Mutating a nanobody against a Sphingomonas head decoration protein

The target is a head decoration protein from Sphingomonas, or possibly one domain of it: MMSTNTVTDLSAEEWAGLKAISKTQHNTVYDGENSGTATTDTPGLGKTVVGYSYDPGKKTAEFTIKEKPESVPAEVIWFALGATVAHVSGAAARTY

The starting binder is a 112-residue nanobody: EVQLVESGGGLVQAGGSLRLSCVASGIDIEHQLLAWYRQPPGNERDWVATIAGDRILLADSVKGRFTVSRDNAKNTLYLQMNSLEPEDTATYYCWDAFNQIWGQGTLVTVSS

Computed backbone of the complex, before any changes:
Amino acid sequence: MMSTNTVTDLSAEEWAGLKAISKTQHNTVYDGENSGTATTDTPGLGKTVVGYSYDPGKKTAEFTIKEKPESVPAEVIWFALGATVAHVSGAAARTY
Amino acid sequence: EVQLVESGGGLVQAGGSLRLSCVASGIDIEHQLLAWYRQPPGNERDWVATIAGDRILLADSVKGRFTVSRDNAKNTLYLQMNSLEPEDTATYYCWDAFNQIWGQGTLVTVSS
Repeated sequence: MMSTNTVTDLSAEEWAGLKAISKTQHNTVYDGENSGTATTDTPGLGKTVVGYSYDPGKKTAEFTIKEKPESVPAEVIWFALGATVAHVSGAAARTY
Repeated sequence: EVQLVESGGGLVQAGGSLRLSCVASGIDIEHQLLAWYRQPPGNERDWVATIAGDRILLADSVKGRFTVSRDNAKNTLYLQMNSLEPEDTATYYCWDAFNQIWGQGTLVTVSS
């Protein structure tokens, strides 16, 4: 199951904030700094594994779903990603 | 501390309507990523709807029948369920993604 989403106009500060929030609020475990896999185990739903690659020069992060619970559609994961990015950047300050 | 409590479930005939409430405490729901899931008897939890800010995403199976809203002043998330069908029978849970907290659930039974 390969689904990919790209987030643009993401500063290094916002990237760090995205990782920090997902670690503290989602219990996400990252296997790297700017590239690797992010694993989240949600009680009641199951495990989600997302590959990521952030390019600070382009201010662009690419995410790929590696694993997800069958009961959670990929679009929900991408919706959640977008909501988390907006939370980090302040929705009024950035438009997607 | 952080707690979500669902209510409004019950027995309803097919074609009927119910409104579920999820009251939050210990957080402000305004800036949360919130969702409704449902668990039919003997099955896994299935995604129903997600809301963040002004954006709402609904499962295809409920589009046109269910709507989601929240009242920030009452710190409450709502699920309006119309045109209910027997396959909507399930325990309905609200969930806050940012805090990873589930409510205890409210049972909806739709009779034919």

The site spans several target helices and nearby strands and loops. Binder L33, T50, A52, R55 and L57 gather around target F79, while binder F98, in CDR3, lies against target H26, T84 and H87. The nanobody's framework reaches target P43, L45, S71, P73 and V76. Numbering is sequential along each chain and follows no antibody scheme.

Every structure and every effect on binding here is computed, not measured. Each mutant is made from the incumbent, the best binder design so far, and compared with it.

1. Is R55->K + A97->S a gain-of-affinity pair? No, predicted affinity is about unchanged. In CDR2, lysine rests on target F79 as arginine did, offering a similar long, positively charged chain. In CDR3, serine only grazes target Q25 and H26, like the alanine before it. The starting design remains the incumbent.

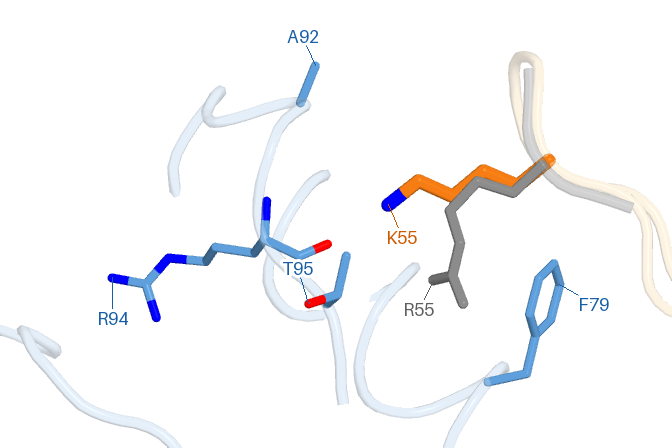
R55->K is shown with the old side chain in gray, the new one in orange, and target F79, A92, R94 and T95 in blue. Only one of the repeated predictions is pictured each time, with dashes for its possible hydrogen bonds; the text counts only contacts that most of the models share.

2. How would L33->E + R55->L + F98->Y change the binder's engagement with the target? It weakens predicted engagement. Position 33, in CDR1, trades nonpolar contact with target F79, A80 and A83 for a hydrogen bond to target H26. Binder Y98 shifts to target T24 and Q25, and binder R45 loses its bond to target S71. Although L55 adds contact with target A83 and A93, a charge at the nonpolar patch may outweigh that.

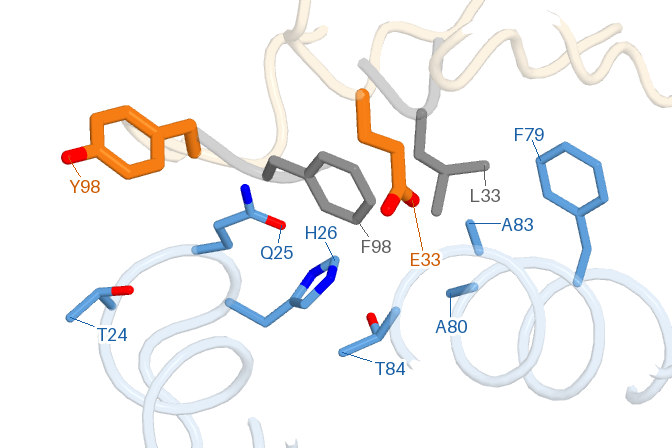
F98->Y and L33->E are shown with target residues including Q25, H26, F79 and A83.

3. Is there any binding benefit from I51->V + L57->H + F98->Y? None, it is a large predicted liability. Binder L57, in CDR2, spans target E75, V76 and F79, whereas histidine keeps only the glutamate, to which it hydrogen-bonds. Y98 still meets target T84 and H87, and position 51 has little contact either way. Lost hydrophobic cover at 57 is a plausible cause, though not an isolated one.

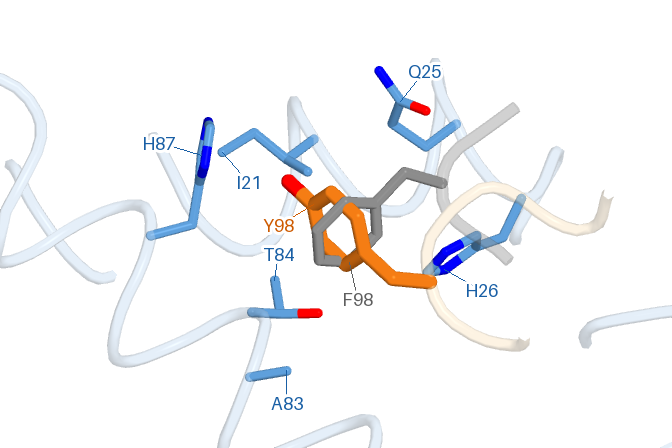
F98->Y is shown with target residues including H26, T84 and H87.

4. Does R55->Y + F98->E bring a gain in affinity? No, it reduces predicted affinity. Y55 preserves the contact with target F79, but E98 leaves target H26, T84 and H87 to hydrogen-bond with target Q25. That polar contact probably cannot replace the broad face of a ring.

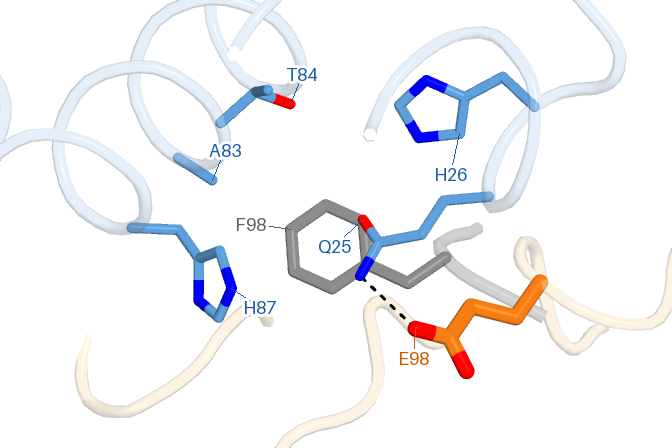
F98->E is shown with target Q25, H26, A83, T84 and H87.

5. What would H31->Q + A52->I + A97->L do to engagement? It greatly weakens modelled engagement. In the incumbent, A52 sits against target F79, H31 skims target H87, and A97 skims target Q25 and H26. The mutant cannot be placed reliably on the target, so it offers no contacts to explain the loss.

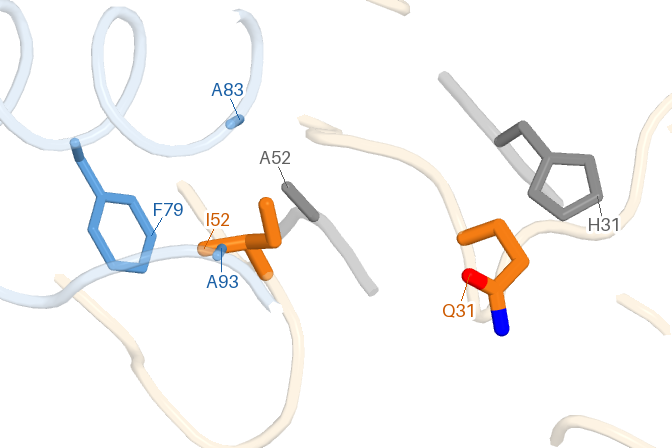
A52->I and H31->Q are shown with target F79, A83 and A93.

6. Any benefit to binding from R55->F + L57->F + F98->K? None, the predicted penalty is large. These mutations replace two neighbors of target F79 and put a charge where a ring met target H26, T84 and H87. No dependable binding geometry emerges, which leaves the part played by each unknown.

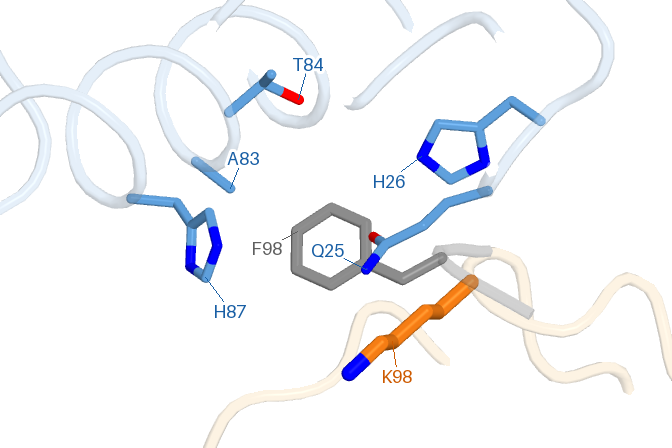
F98->K is shown with target Q25, H26, A83, T84 and H87.

7. Is I51->R + A97->M + F98->M a gain-of-affinity combination? No, predicted affinity falls sharply. M97 gains contact with target A80 and a backbone hydrogen bond to target H26, but M98 keeps only target H87 of the ring's former partners. R51 makes no lasting contact. The cost may lie in thinner packing at 98 or in accommodating arginine within the nanobody.

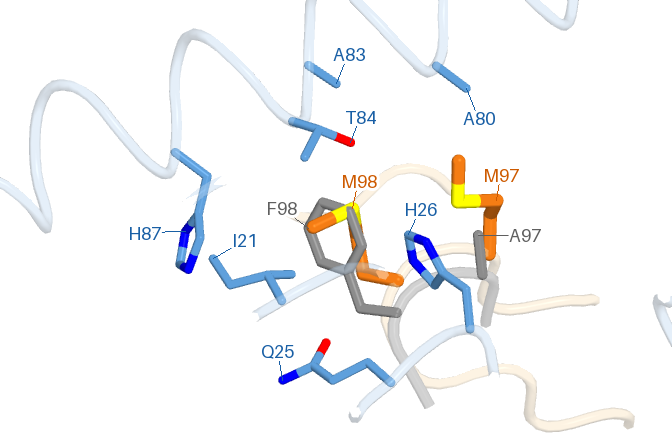
F98->M and A97->M are shown with target residues including H26, A80, T84 and H87.

8. How would A52->H + R55->N change engagement with the target? It strengthens predicted engagement. Both CDR2 positions stay on target F79, and histidine also reaches target A83, which alanine did not. Its ring may fill spare room along the helix, although the two mutations are not tested apart. Both are carried forward in the new incumbent, where binder F98 now rests on target A83.

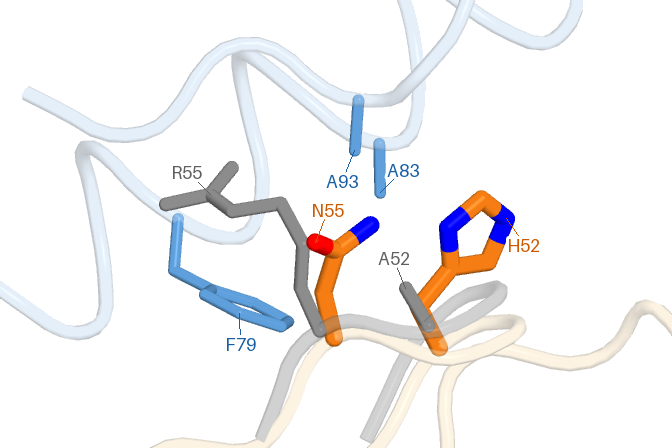
A52->H and R55->N are shown with target F79, A83 and A93.

9. Does binding benefit from L33->F + F98->L? No, the pair is a large computed liability. F33 touches target F79, A80 and A83, just as leucine did. L98 moves from target A83 to target Q25, with a backbone hydrogen bond to target H26, and binder Q100 gains a bond to target T42. These contacts do not readily explain so steep a drop, though crowding at 33 is possible.

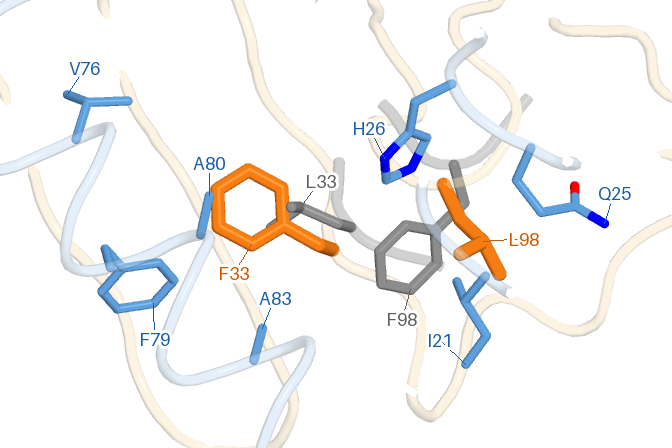
F98->L and L33->F are shown with target residues including Q25, H26, F79 and A83.

10. Would N55->Q + F98->A raise affinity? No, it lowers predicted affinity. Glutamine keeps asparagine's contact with target F79. A98 meets target Q25, and both it and binder L33 are now out of touch with target A83. Removing the ring may loosen the binder's seat on that helix.

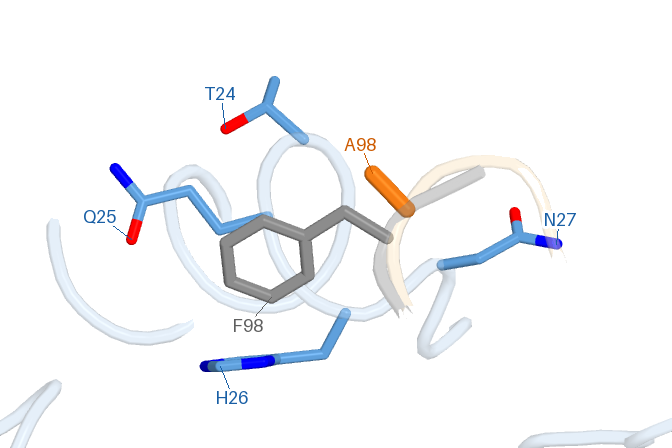
F98->A is shown with target T24, Q25, H26 and N27, with the old binder laid onto the new pose.

11. How does G53->L + N55->K + A97->F affect engagement? It strengthens modelled engagement. Where alanine only brushed target H26, F97 lies against target H26 and A80 and makes a backbone hydrogen bond to that histidine. K55 keeps target F79 and adds target Y96, while L53, like glycine, has no steady partner. Binder F98 moves from target A83 to target T84 and H87. The added ring and the longer lysine may both help, and all three mutations pass into the new incumbent.

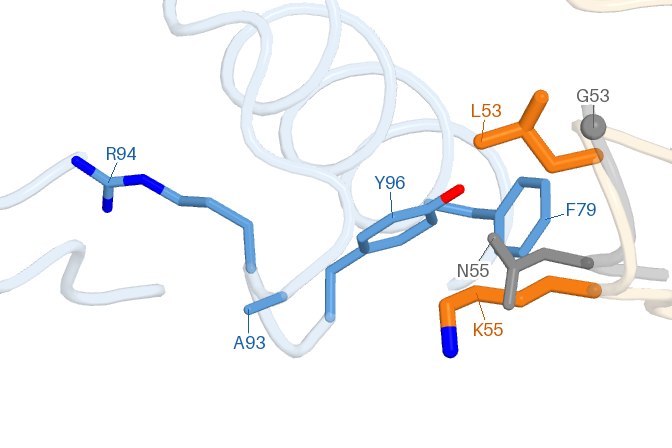
N55->K and G53->L are shown with target F79, A93, R94 and Y96.

12. Any binding benefit from D28->S + I56->T + L58->Y? No benefit and no harm are predicted. Position 28, in CDR1, stays out of contact. In CDR2, T56 grazes target F79 as isoleucine did, and Y58 only just reaches target E75. These positions appear too peripheral for the changes to matter, and the incumbent stays.

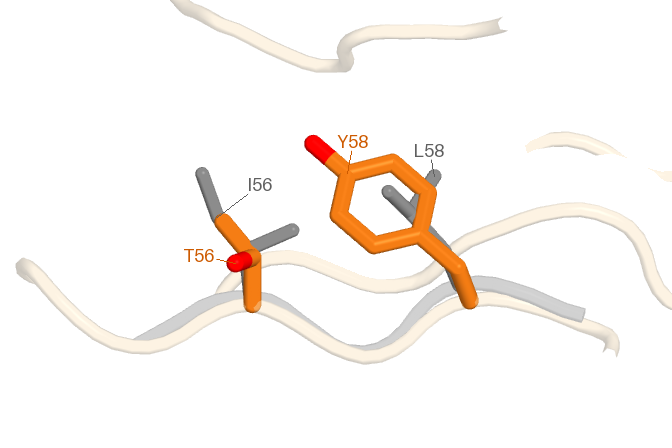
I56->T and L58->Y are shown, with no target residue close enough to be drawn.

13. Is F97->W + F98->Y a gain-of-affinity pair? No, it reduces expected affinity. Tryptophan repeats phenylalanine's contacts with target H26 and A80, so its extra bulk finds no new partner. Y98 holds target H87 but loses target T84. Even small changes between aromatic side chains may disturb the fit of this CDR3 pair.

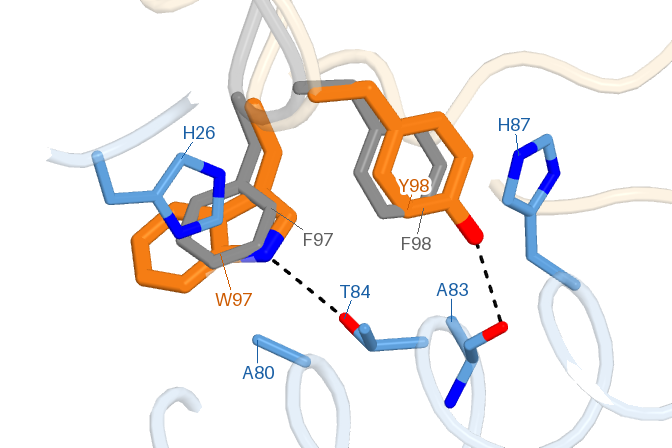
F98->Y and F97->W are shown with target H26, A80, A83, T84 and H87.

14. How would T50->V + F98->L alter engagement? It weakens predicted engagement. In CDR2, valine meets target F79 as threonine did. L98 gains a backbone hydrogen bond to target H26 and keeps target H87, but gives up target T84. Binder L57 also loses target V76, suggesting a looser fit on both sides of the site.

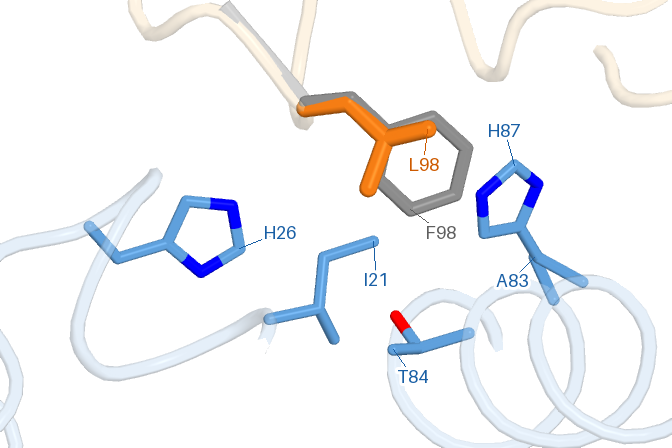
F98->L is shown with target I21, H26, A83, T84 and H87.

15. Does L33->Y + F98->M offer any binding benefit? None, it is a predicted liability. Y33 keeps target A83 but loses target A80. M98 exchanges target T84 for target I21 and a backbone hydrogen bond to target H26. Farther off, binder L57 loses target E75 and V76, and binder W95 loses target T42, so the mutations may shift the whole binder.

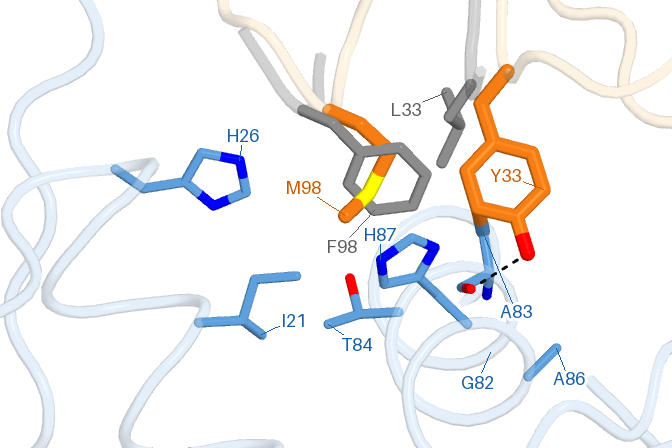
L33->Y and F98->M are shown with target residues including I21, H26, A83 and H87.

16. Does L57->G + F98->W increase affinity? No, computed affinity falls. Tryptophan loses target T84 but spreads over target I21, Q25, H26 and H87. Glycine, with no side chain, leaves only faint traces of leucine's contact with target E75, V76 and F79. Broader contact in CDR3 apparently does not make up for that gap in CDR2.

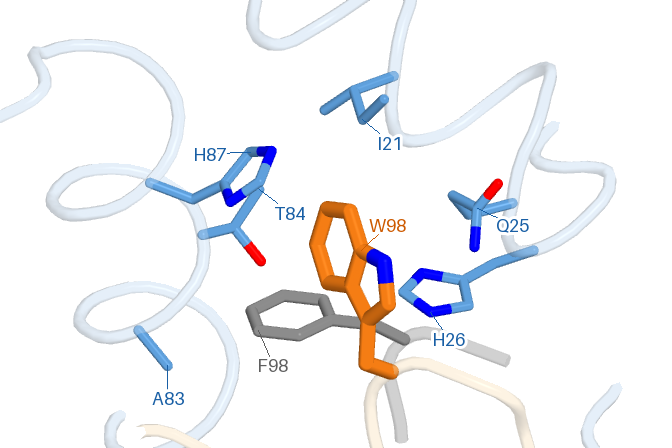
F98->W is shown with target residues including I21, Q25, H26 and H87.

17. What does L57->Y + F97->Y + N99->F do to engagement? It greatly weakens predicted engagement. Y57 hydrogen-bonds to target E75 but leaves target F79. Y97 keeps phenylalanine's contacts, and position 99 still only skims target Q25. Target Y96 loses both a hydrogen bond from binder H52 and its contact with binder K55, which points to a displaced CDR2 as a possible cause.

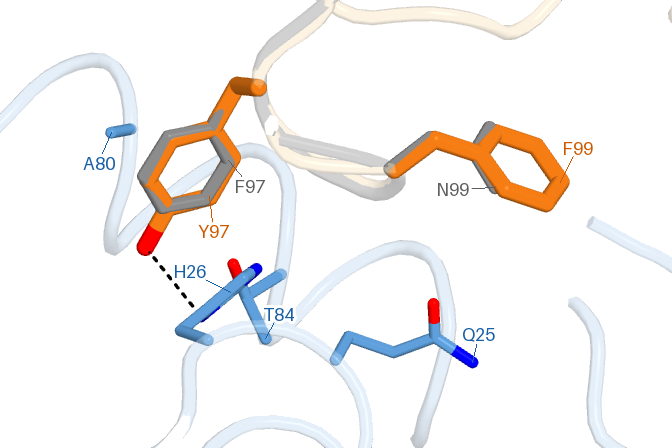
F97->Y and N99->F are shown with target Q25, H26, A80 and T84.

18. Any benefit to binding from L33->V + K55->Q + F97->Y? None, it is a modelled liability. The shorter V33 touches target F79 instead of target A80 and A83, and Q55 keeps target F79 but loses target Y96. Y97 again preserves the ring's contacts, and binder F98 adds target A83. The losses at 33 and 55 are plausible causes, though the new hydroxyl at 97 may also contribute.

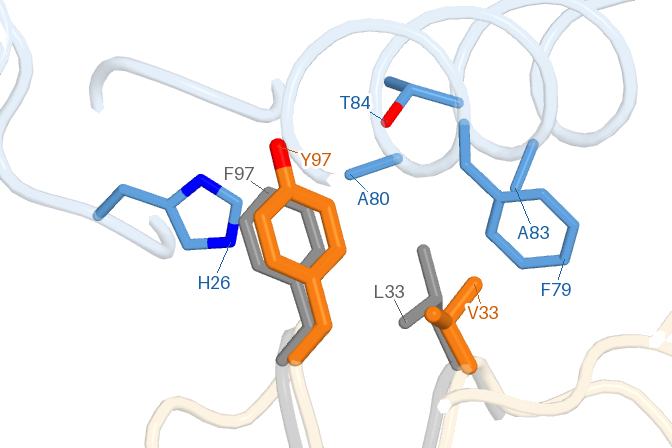
F97->Y and L33->V are shown with target H26, F79, A80, A83 and T84.

19. Is L33->W + T50->S + K55->F a gain-of-affinity combination? No, predicted affinity drops steeply. W33 adds target F79 to leucine's partners, S50 stays on that same ring, and F55 swaps target Y96 for target A93. The contacts alone do not account for the size of the loss, but tryptophan may be too bulky against the helix.

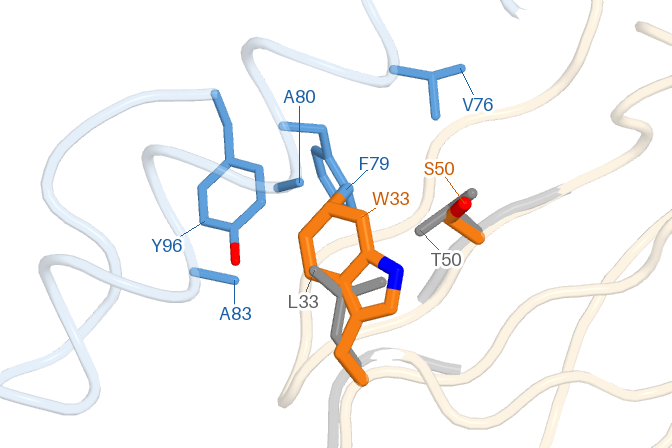
L33->W and T50->S are shown with target V76, F79, A80, A83 and Y96.

The best design overall is mutant 11, which differs from the start by A52->H + G53->L + R55->K + A97->F. Its interface is modelled with confidence, and its predicted binding is far better than that of the starting design.

Its sequence is: EVQLVESGGGLVQAGGSLRLSCVASGIDIEHQLLAWYRQPPGNERDWVATIHLDKILLADSVKGRFTVSRDNAKNTLYLQMNSLEPEDTATYYCWDFFNQIWGQGTLVTVSS

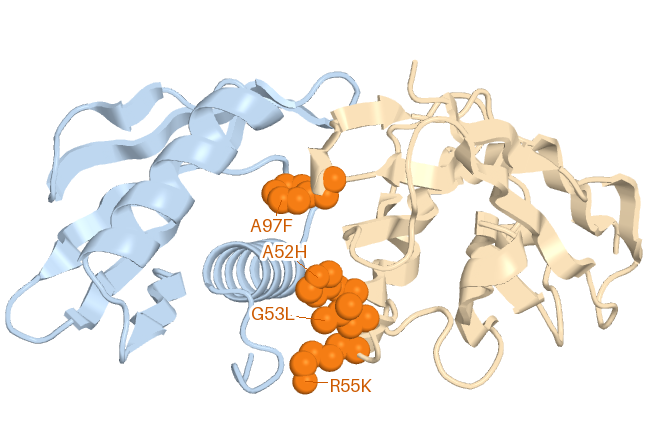
The final complex is shown with the target in pale blue, the binder in pale orange, and the side chains that differ from the start as orange spheres.

Against this target, the predictions favor close, mostly nonpolar cover of the helix carrying target F79. Leucine suits binder position 33, over target A80 and A83, and position 57, over target E75, V76 and F79. Binder T50, H52 and K55 complete the surround of target F79, with the histidine and lysine also reaching target Y96. Lysine at 55 brings no gain in mutant 1, so any value it has may depend on its neighbors, and binder L53 may simply be a passenger.

In CDR3, the predictions favor two phenylalanines, F97 against target H26 and A80, and F98 against target T84 and H87. Supporting contacts come from binder Y37, R45, W47, W95, Q100 and W102, which are never varied here.

The predictions discourage replacing L33 or L57 with smaller, aromatic or polar side chains, and trading nonpolar packing for a hydrogen bond. Every mutant that replaces binder T50, F97 or F98 also fares worse, even with another aromatic ring at 97 or 98. Because each mutant carries several mutations, these preferences are inferred from recurring patterns, and the most often repeated is to keep phenylalanine at 98.